# Nanobody replacements on the helical face of PCC1

The surface this nanobody covers is a mostly helical face of Pichia PCC1, a subunit of the EKC/KEOPS complex, along with a few adjoining loop residues.

Target sequence: MPFPVSVQVNIPFGSIEQARIARDALRPDPVLKSDQSSLEYSVQDSQLNISVRGVDDRIVRVSVNNVLENLKTIIECFEVFSQSG

Starting nanobody: QVQLQESGGGLVQTGGSLRLSCKASGRNFIIFIAAWSRQAPGKQREFVASITGADGSTYYSGSVKGRFTVSRDNAKETVYLQMNDLKPEDSAVYYCAALIREDIGDGIRVRLYWGRGTQVTVSS

Folding the sequences together gives this model.
């Protein structure tokens, strides 16, 4: 099993459009590969689902922390730009 | 590095029009949402209008809907706010903001950037 460590992050948004914006903002351009980890993003309804896999706990923790930090910024943006909060 | 710079503010009479611009500059960035907010003296900053980068959907506060139009020129990395039928209560400092992704080294960074603001004053 090439990536035995995994973490799943599931985030509900107020709309499918918000979930798609978040997906696109977090997804790297086609910088393709890592031989130590992978991230997969999907949107179902208004929920963003992120699968983080990696070779060990340290690699997965670094990846998850980066995703969560960027996600915090995205969520704060939606709150600030919401017409009625 | 991304910087947002507003321009186009000034003094205008009631009923007049003004167009604000917000130019984004930097390297290797993508704007996912751009927005305008405003703050009058003694008041909290309030949302005015926003535009998404993907499909160009726009949203407006109730106080400006029908009078203001937000738009974007992707080739110029510039966001506009066309303000028509201006009223004295529209007087404020107007701020541009944008949700921006940057590629940095071996990762990405998503940040909310703010401009310095531009003053709009609507006289009676």
């Amino acid at each position: 099993m090439p990536f035995p460590v995994s973490v799943q992050v599931n985030i509900p948004f107020g709309s499918i459009e918000q979930a798609r914006i978040a997906r696109d903002a977090l997804r790297p351009d086609p910088v393709l590969k890592s031989d130590q980890s992978s991230l997969e993003y999907s949107v179902q309804d208004s929920q963003l689902n992120i699968s983080v896999r990696g070779v060990d706990d340290r690699i997965v923790r670094v990846s998850v922390n980066n995703v969560l930090e960027n996600l915090k910024t995205i969520i704060e943006c939606f709150e600030v730009f919401s017409q009625s909060g | 590095q991304v910087q947002l710079q507003e321009s186009g503010g000034g003094l205008v009479q009631t009923g007049g029009s003004l167009r604000l611009s917000c130019k984004a500059s930097g390297r290797n960035f993508i704007i996912f949402i751009a927005a305008w907010s405003r703050q009058a003296p003694g008041k909290q900053r309030e949302f005015v209008a926003s535009i998404t980068g993907a499909d160009g959907s726009t949203y407006y506060s109730g106080s400006v809907k029908g009078r203001f139009t937000v738009s974007r020129d992707n080739a110029k990395e510039t966001v506009y706010l066309q303000m028509n039928d201006l009223k004295p209560e529209d007087s404020a400092v107007y701020y541009c903001a944008a949700l921006i992704r940057e590629d940095i080294g071996d990762g990405i960074r998503v940040r909310l950037y703010w401009g310095r603001g531009t003053q709009v004053t609507v006289s009676s």

Numbering runs sequentially along each chain, with no antibody scheme. All structures and binding outcomes here are computational estimates, and none has been measured. Each mutant is built on the best design so far and compared with it.

## 1. I33A and Y59P

For this mutant, predicted affinity falls relative to the starting design. In CDR1, I33 lies against target I21, C77, F78 and F81, whereas alanine reaches only F81. In CDR2, proline gives up most of Y59's contact with target Q83. Lost hydrophobic packing is a plausible cause, though either replacement could be responsible.

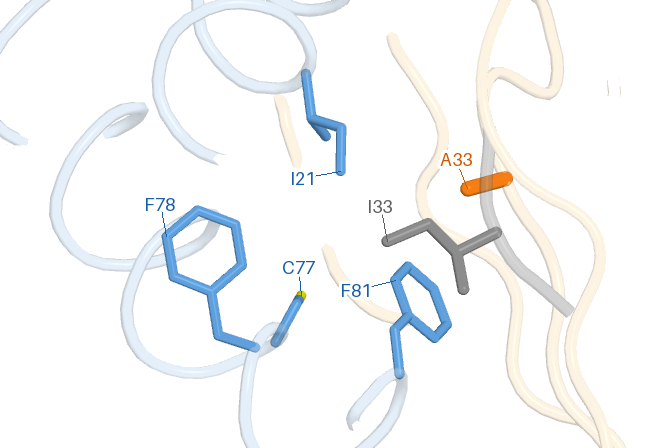
I33A beside target I21, C77, F78 and F81, with the old side chain gray, the new one orange and target residues blue. Each close-up shows one of several predicted models, with close polar atoms joined by dashes; a bond that most other predictions lack is treated as absent in the text.

## 2. Y59W

The Y59W change is predicted to be neutral for binding. Tyrosine rests against target Q83, while tryptophan only grazes S82 and Q83. That loop contact seems to contribute little, and Y59 stays.

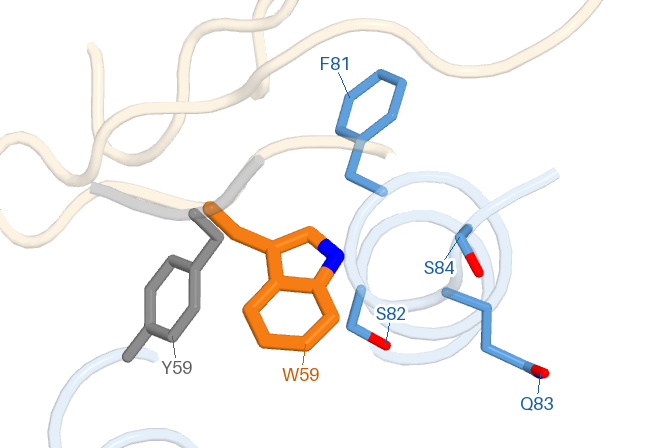
Y59W with target F81, S82, Q83 and S84.

## 3. T52S

The T52S mutant is expected to bind about as well. Removing a methyl group from this CDR2 residue loosens its contact with target I21, apparently at little cost. Threonine is retained.

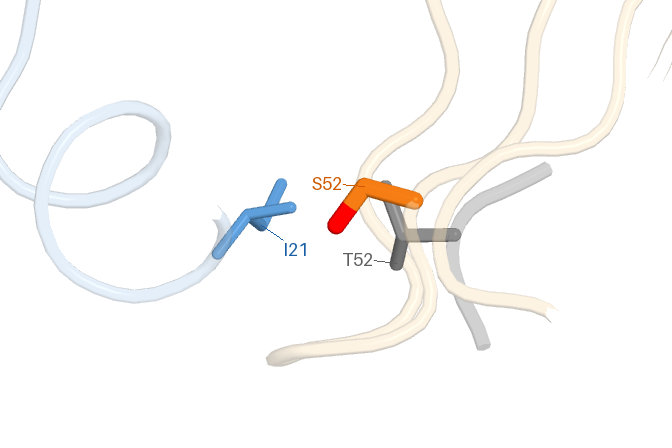
T52S next to target I21.

## 4. F32L and R101E

With this pair, predicted affinity drops sharply. F32 in CDR1 normally covers target D24 and A25. R101 in CDR3 hydrogen-bonds to the backbone of target D24 and R27 and forms a salt bridge with D29. The mutant cannot be placed reliably, so its contacts are unknown, but glutamate could be repelled by those aspartates.

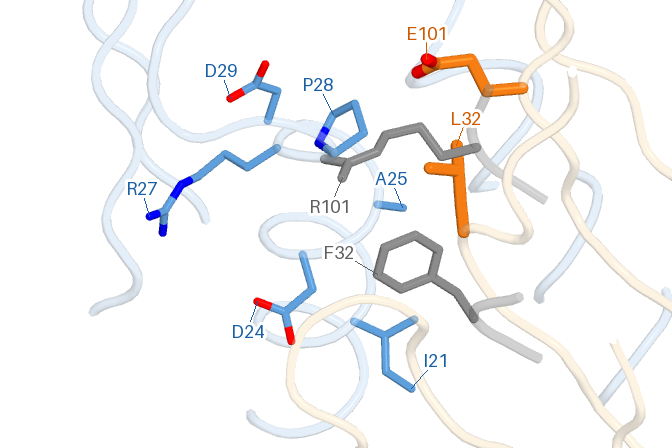
R101E and F32L near target D24, A25, R27 and D29.

## 5. F32Y and R101Y

These replacements are predicted to hurt binding badly. Again there is no trustworthy model of the complex. Tyrosine at 101 adds no negative charge, so simply losing arginine's long, positive side chain may matter, although F32Y could also contribute.

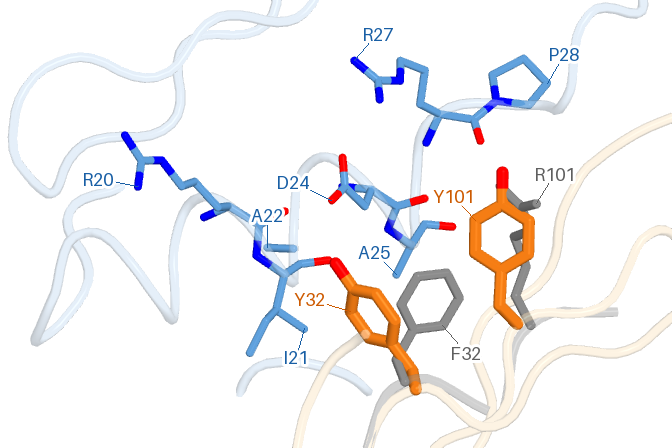
R101Y and F32Y laid onto the earlier design's pose, near target D24, A25 and R27.

## 6. I33V and L112Y

This mutant is modelled as binding worse. Valine keeps target I21 and F81 but loses C77 and F78. In CDR3, tyrosine trades L112's contact with target F81 for T73, E76 and C77, and framework F47 also loses F81. Poorer coverage of that exposed ring may explain the decline.

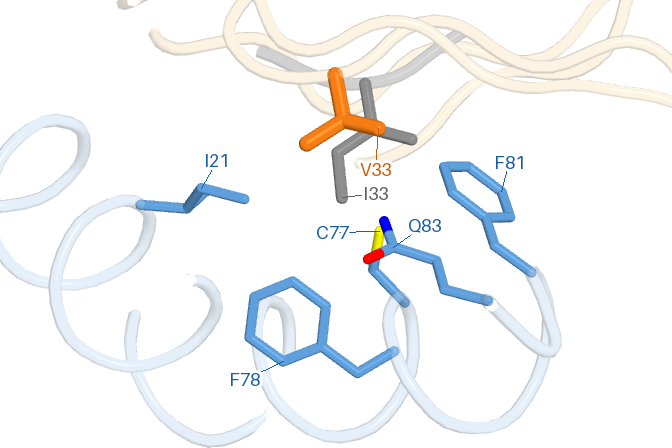
I33V with target I21, C77, F78 and F81.

## 7. F32Y and R111H

Here computed affinity falls. Y32 meets target D24 and A25 just as phenylalanine does, and CDR3 position 111 only brushes target T73 as either arginine or histidine. The contacts do not explain the loss.

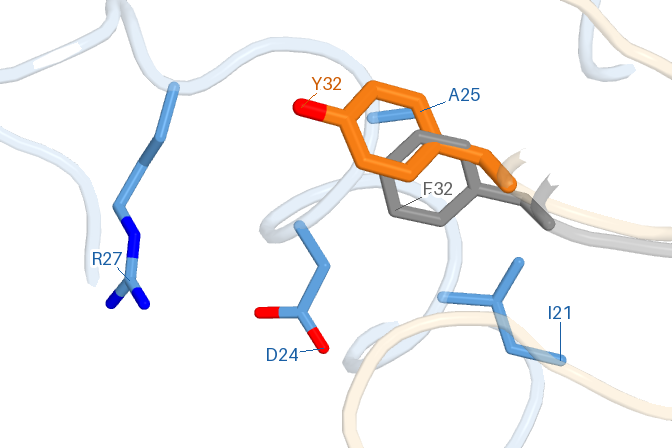
F32Y beside target I21, D24, A25 and R27.

## 8. I30N and Y59R

The pair is predicted to be neutral for binding and is not kept. CDR1 position 30 has no lasting target contact before or after. R59 lets go of target Q83, again suggesting that this contact is dispensable.

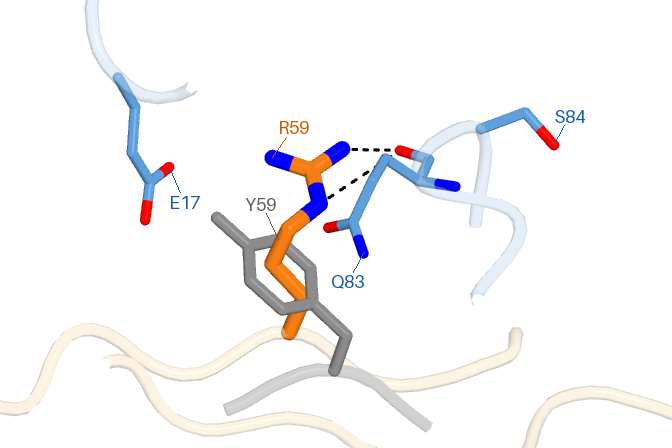
Y59R with target E17, Q83 and S84.

## 9. F32I

The F32I mutant is predicted to bind better and becomes the best design so far. Isoleucine keeps target A25 but loses D24. Elsewhere, I33 loses target C77, and R101 its hydrogen bond to the target D24 backbone. A compact, branched side chain may fit more comfortably here than a ring, but the contacts alone do not account for the gain.

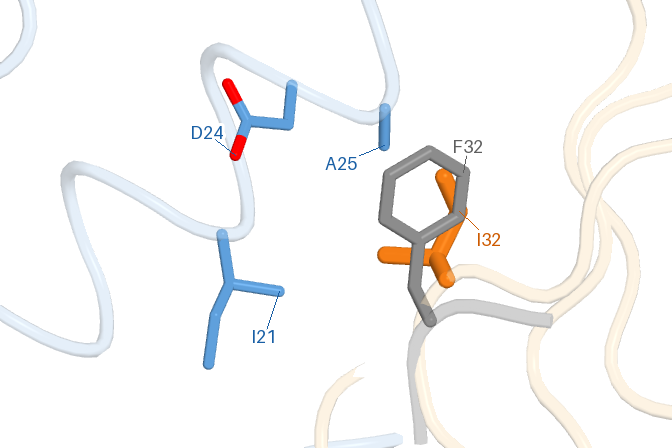
F32I beside target I21, D24 and A25.

## 10. R101Y

For R101Y alone, predicted affinity falls steeply. Arginine's hydrogen bond to the target R27 backbone disappears, and tyrosine leans on D29 instead. Binder I108 also shifts toward D29, losing target L26 and its backbone hydrogen bond with N70. This isolates position 101 and suggests that it helps seat the neighbouring stretch of CDR3.

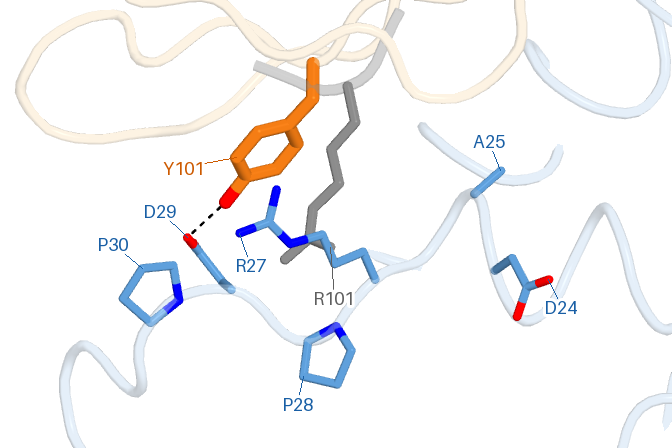
R101Y near target D24, A25, R27 and D29.

## 11. S57K

The S57K change is neutral for predicted binding. Serine in CDR2 makes no consistent target contact, and lysine just reaches target E17. The charges are complementary, but the encounter is probably too fleeting to help, and S57 stays.

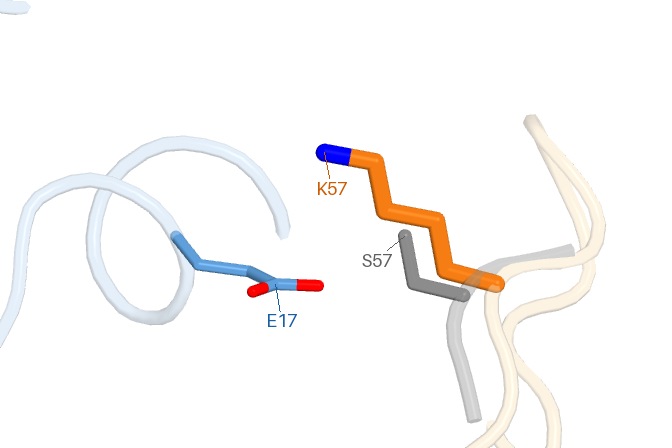
S57K near target E17.

## 12. I33Y and T52D

This mutant is expected to bind about as well and is not carried forward. Y33 keeps target I21 and F81 and exchanges F78 for C77, while framework W114 gains F81. D52 still touches target I21 but brings a negative charge close to D24. A packing gain and a repulsion could be cancelling, or both replacements could be neutral.

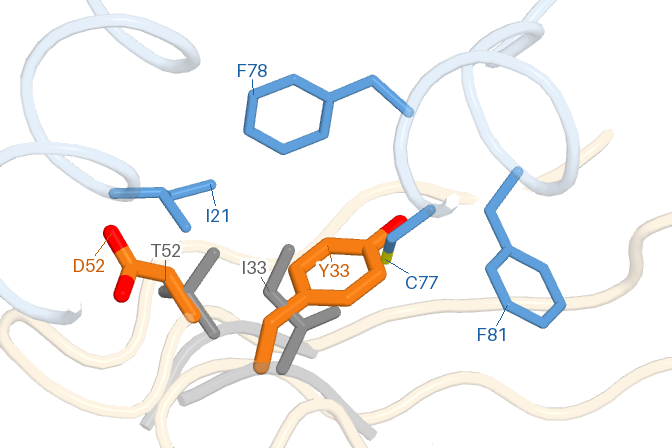
I33Y and T52D with target I21, C77, F78 and F81.

## 13. A35G and R101K

With these replacements, predicted affinity rises, and both are carried forward. Lysine keeps the positive charge, hydrogen-bonds to the backbone of target D24 as well as R27, and lies along A25. Glycine in CDR1 largely withdraws from target F81, which loses binder L112 but gains S50. Binder L99 also picks up target T73. Better anchoring by lysine or more room for F81 could explain the gain.

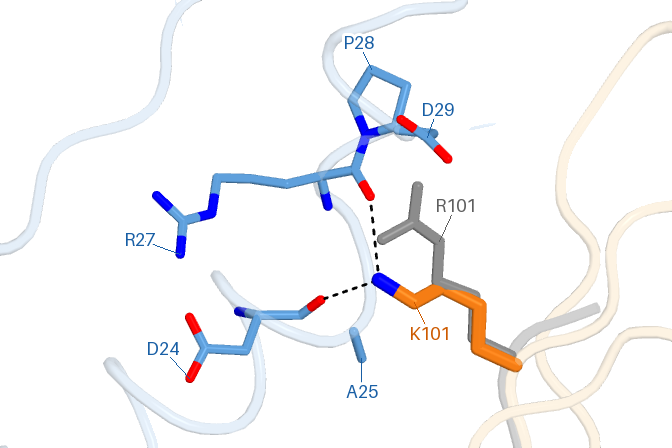
R101K near target D24, A25, R27 and D29.

## 14. S57K

On the updated design, S57K is again predicted to be neutral for binding. Lysine makes only glancing contact with target E17, where serine has no stable contact, so serine remains.

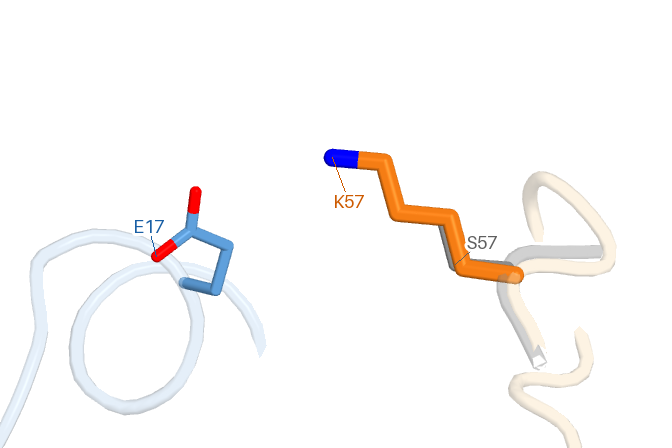
S57K and target E17 in the updated design.

## 15. I33Y and Y59F

This mutant is predicted to bind better and becomes the best design so far. By this stage I33 contacts only target F81, whereas tyrosine spans I21, C77, F78 and F81. F59 shifts from target Q83 to E17, and I32 regains target D24. Filling the hydrophobic patch with a ring is a reasonable explanation, but I33Y with T52D is neutral, so F59 or the earlier replacements may share the credit.

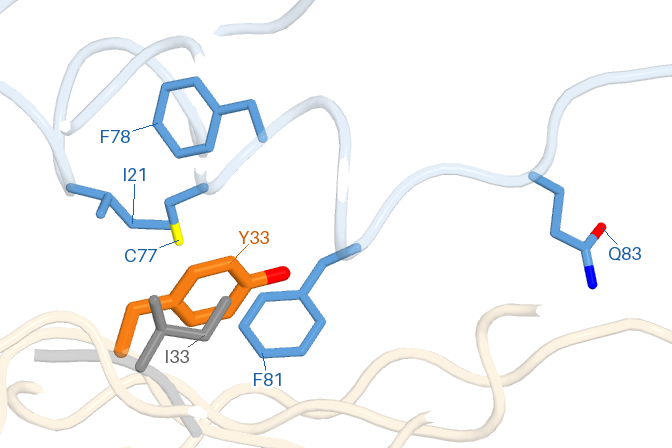
I33Y with target I21, C77, F78 and F81.

## 16. T52V and L112K

For this pair, computed affinity falls. Valine touches target I21 as threonine does. K112 keeps target C77 and adds V80, while Y33 loses C77. A charge may be unwelcome beside these nonpolar residues, though V52 cannot be ruled out.

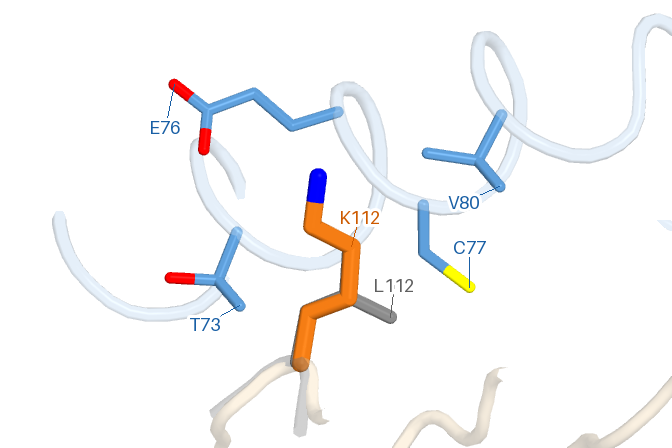
L112K with target T73, E76, C77 and V80.

## 17. L99Q and R111N

These replacements are predicted to hurt binding severely. L99 in CDR3 sits against target T73, I74 and C77, but glutamine retains only C77, which Y33 loses. Position 111 remains marginal to target T73. A polar amide on this largely hydrophobic helix face is the likelier culprit, although mutant 7 also alters R111 and loses predicted affinity.

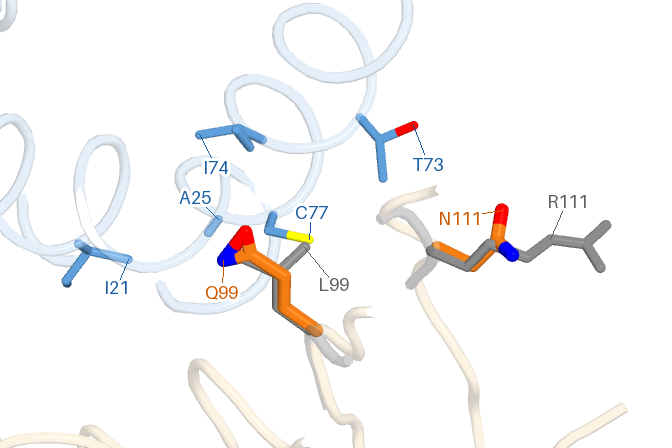
L99Q and R111N near target T73, I74 and C77.

## 18. S50T and S57K

This mutant is modelled as binding about as well, so neither replacement is kept. T50 in CDR2 meets target F81 as serine does. K57 now forms a salt bridge with target E17, perhaps one too exposed to water to add much.

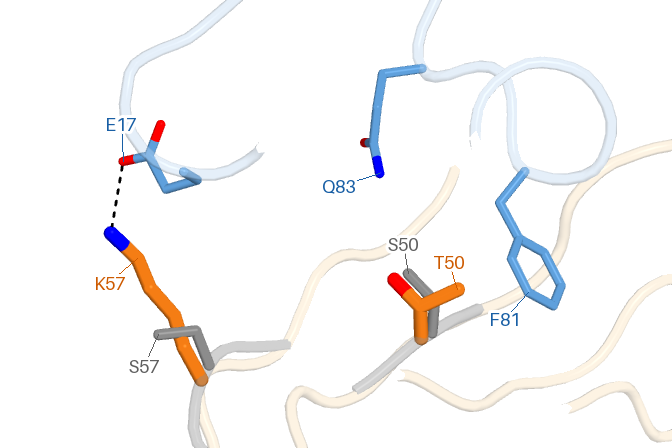
S50T and S57K with target E17, F81 and Q83.

## 19. Y33R and G35S

Here predicted affinity drops sharply. Arginine keeps target I21 and F81 but loses C77 and F78, while serine presses closer to F81 than glycine does. Binder I32 loses target D24, and L99 loses T73. Putting a charge into the hydrophobic patch is probably costly, and crowding at 35 may add to it.

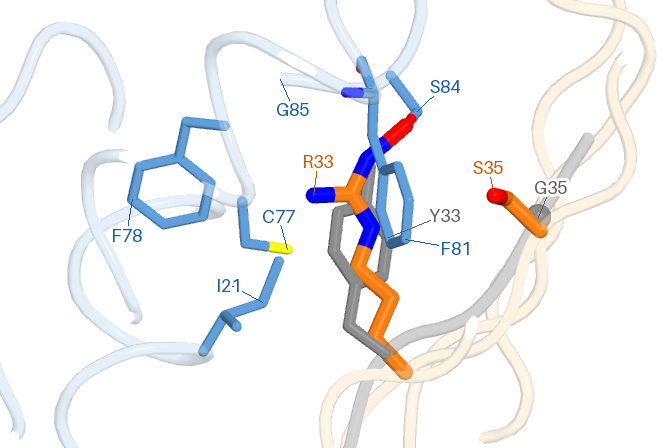
Y33R and G35S with target I21, C77, F78 and F81.

## The final design and what this target wants

The best design overall is mutant 15, carrying F32I, I33Y, A35G, Y59F and R101K. It is predicted to bind far better than the start, with a confidently modelled interface.

Final sequence: QVQLQESGGGLVQTGGSLRLSCKASGRNFIIIYAGWSRQAPGKQREFVASITGADGSTFYSGSVKGRFTVSRDNAKETVYLQMNDLKPEDSAVYYCAALIKEDIGDGIRVRLYWGRGTQVTVSS

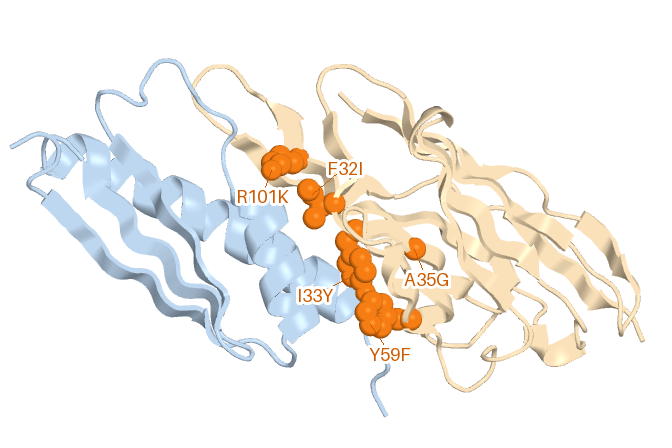
The whole final complex, with the target pale blue, the binder pale orange and side chains that differ from the start as orange spheres.

The predictions favor nonpolar coverage of target I21, I74, C77, F78 and F81. On the binder, that means tyrosine or isoleucine at 33 and leucine at 99 and 112, with F47, S50 and A97 surrounding target F81 and glycine leaving room at 35. Isoleucine is preferred to phenylalanine at 32, over target A25.

They also favor a long, positive side chain at 101 that can hydrogen-bond to the backbone of target D24 and R27. The backbones of binder I108 and V110 secure CDR3 against the target helix around N70. Positions 30, 52, 57 and 59 look more permissive, and reaching for target E17 with lysine brings no predicted benefit.

The clearest thing to avoid is tyrosine at 101. On the less certain evidence of paired replacements, the predictions also disfavor glutamate at 101, small or charged residues at 33, glutamine at 99, and tyrosine or lysine at 112.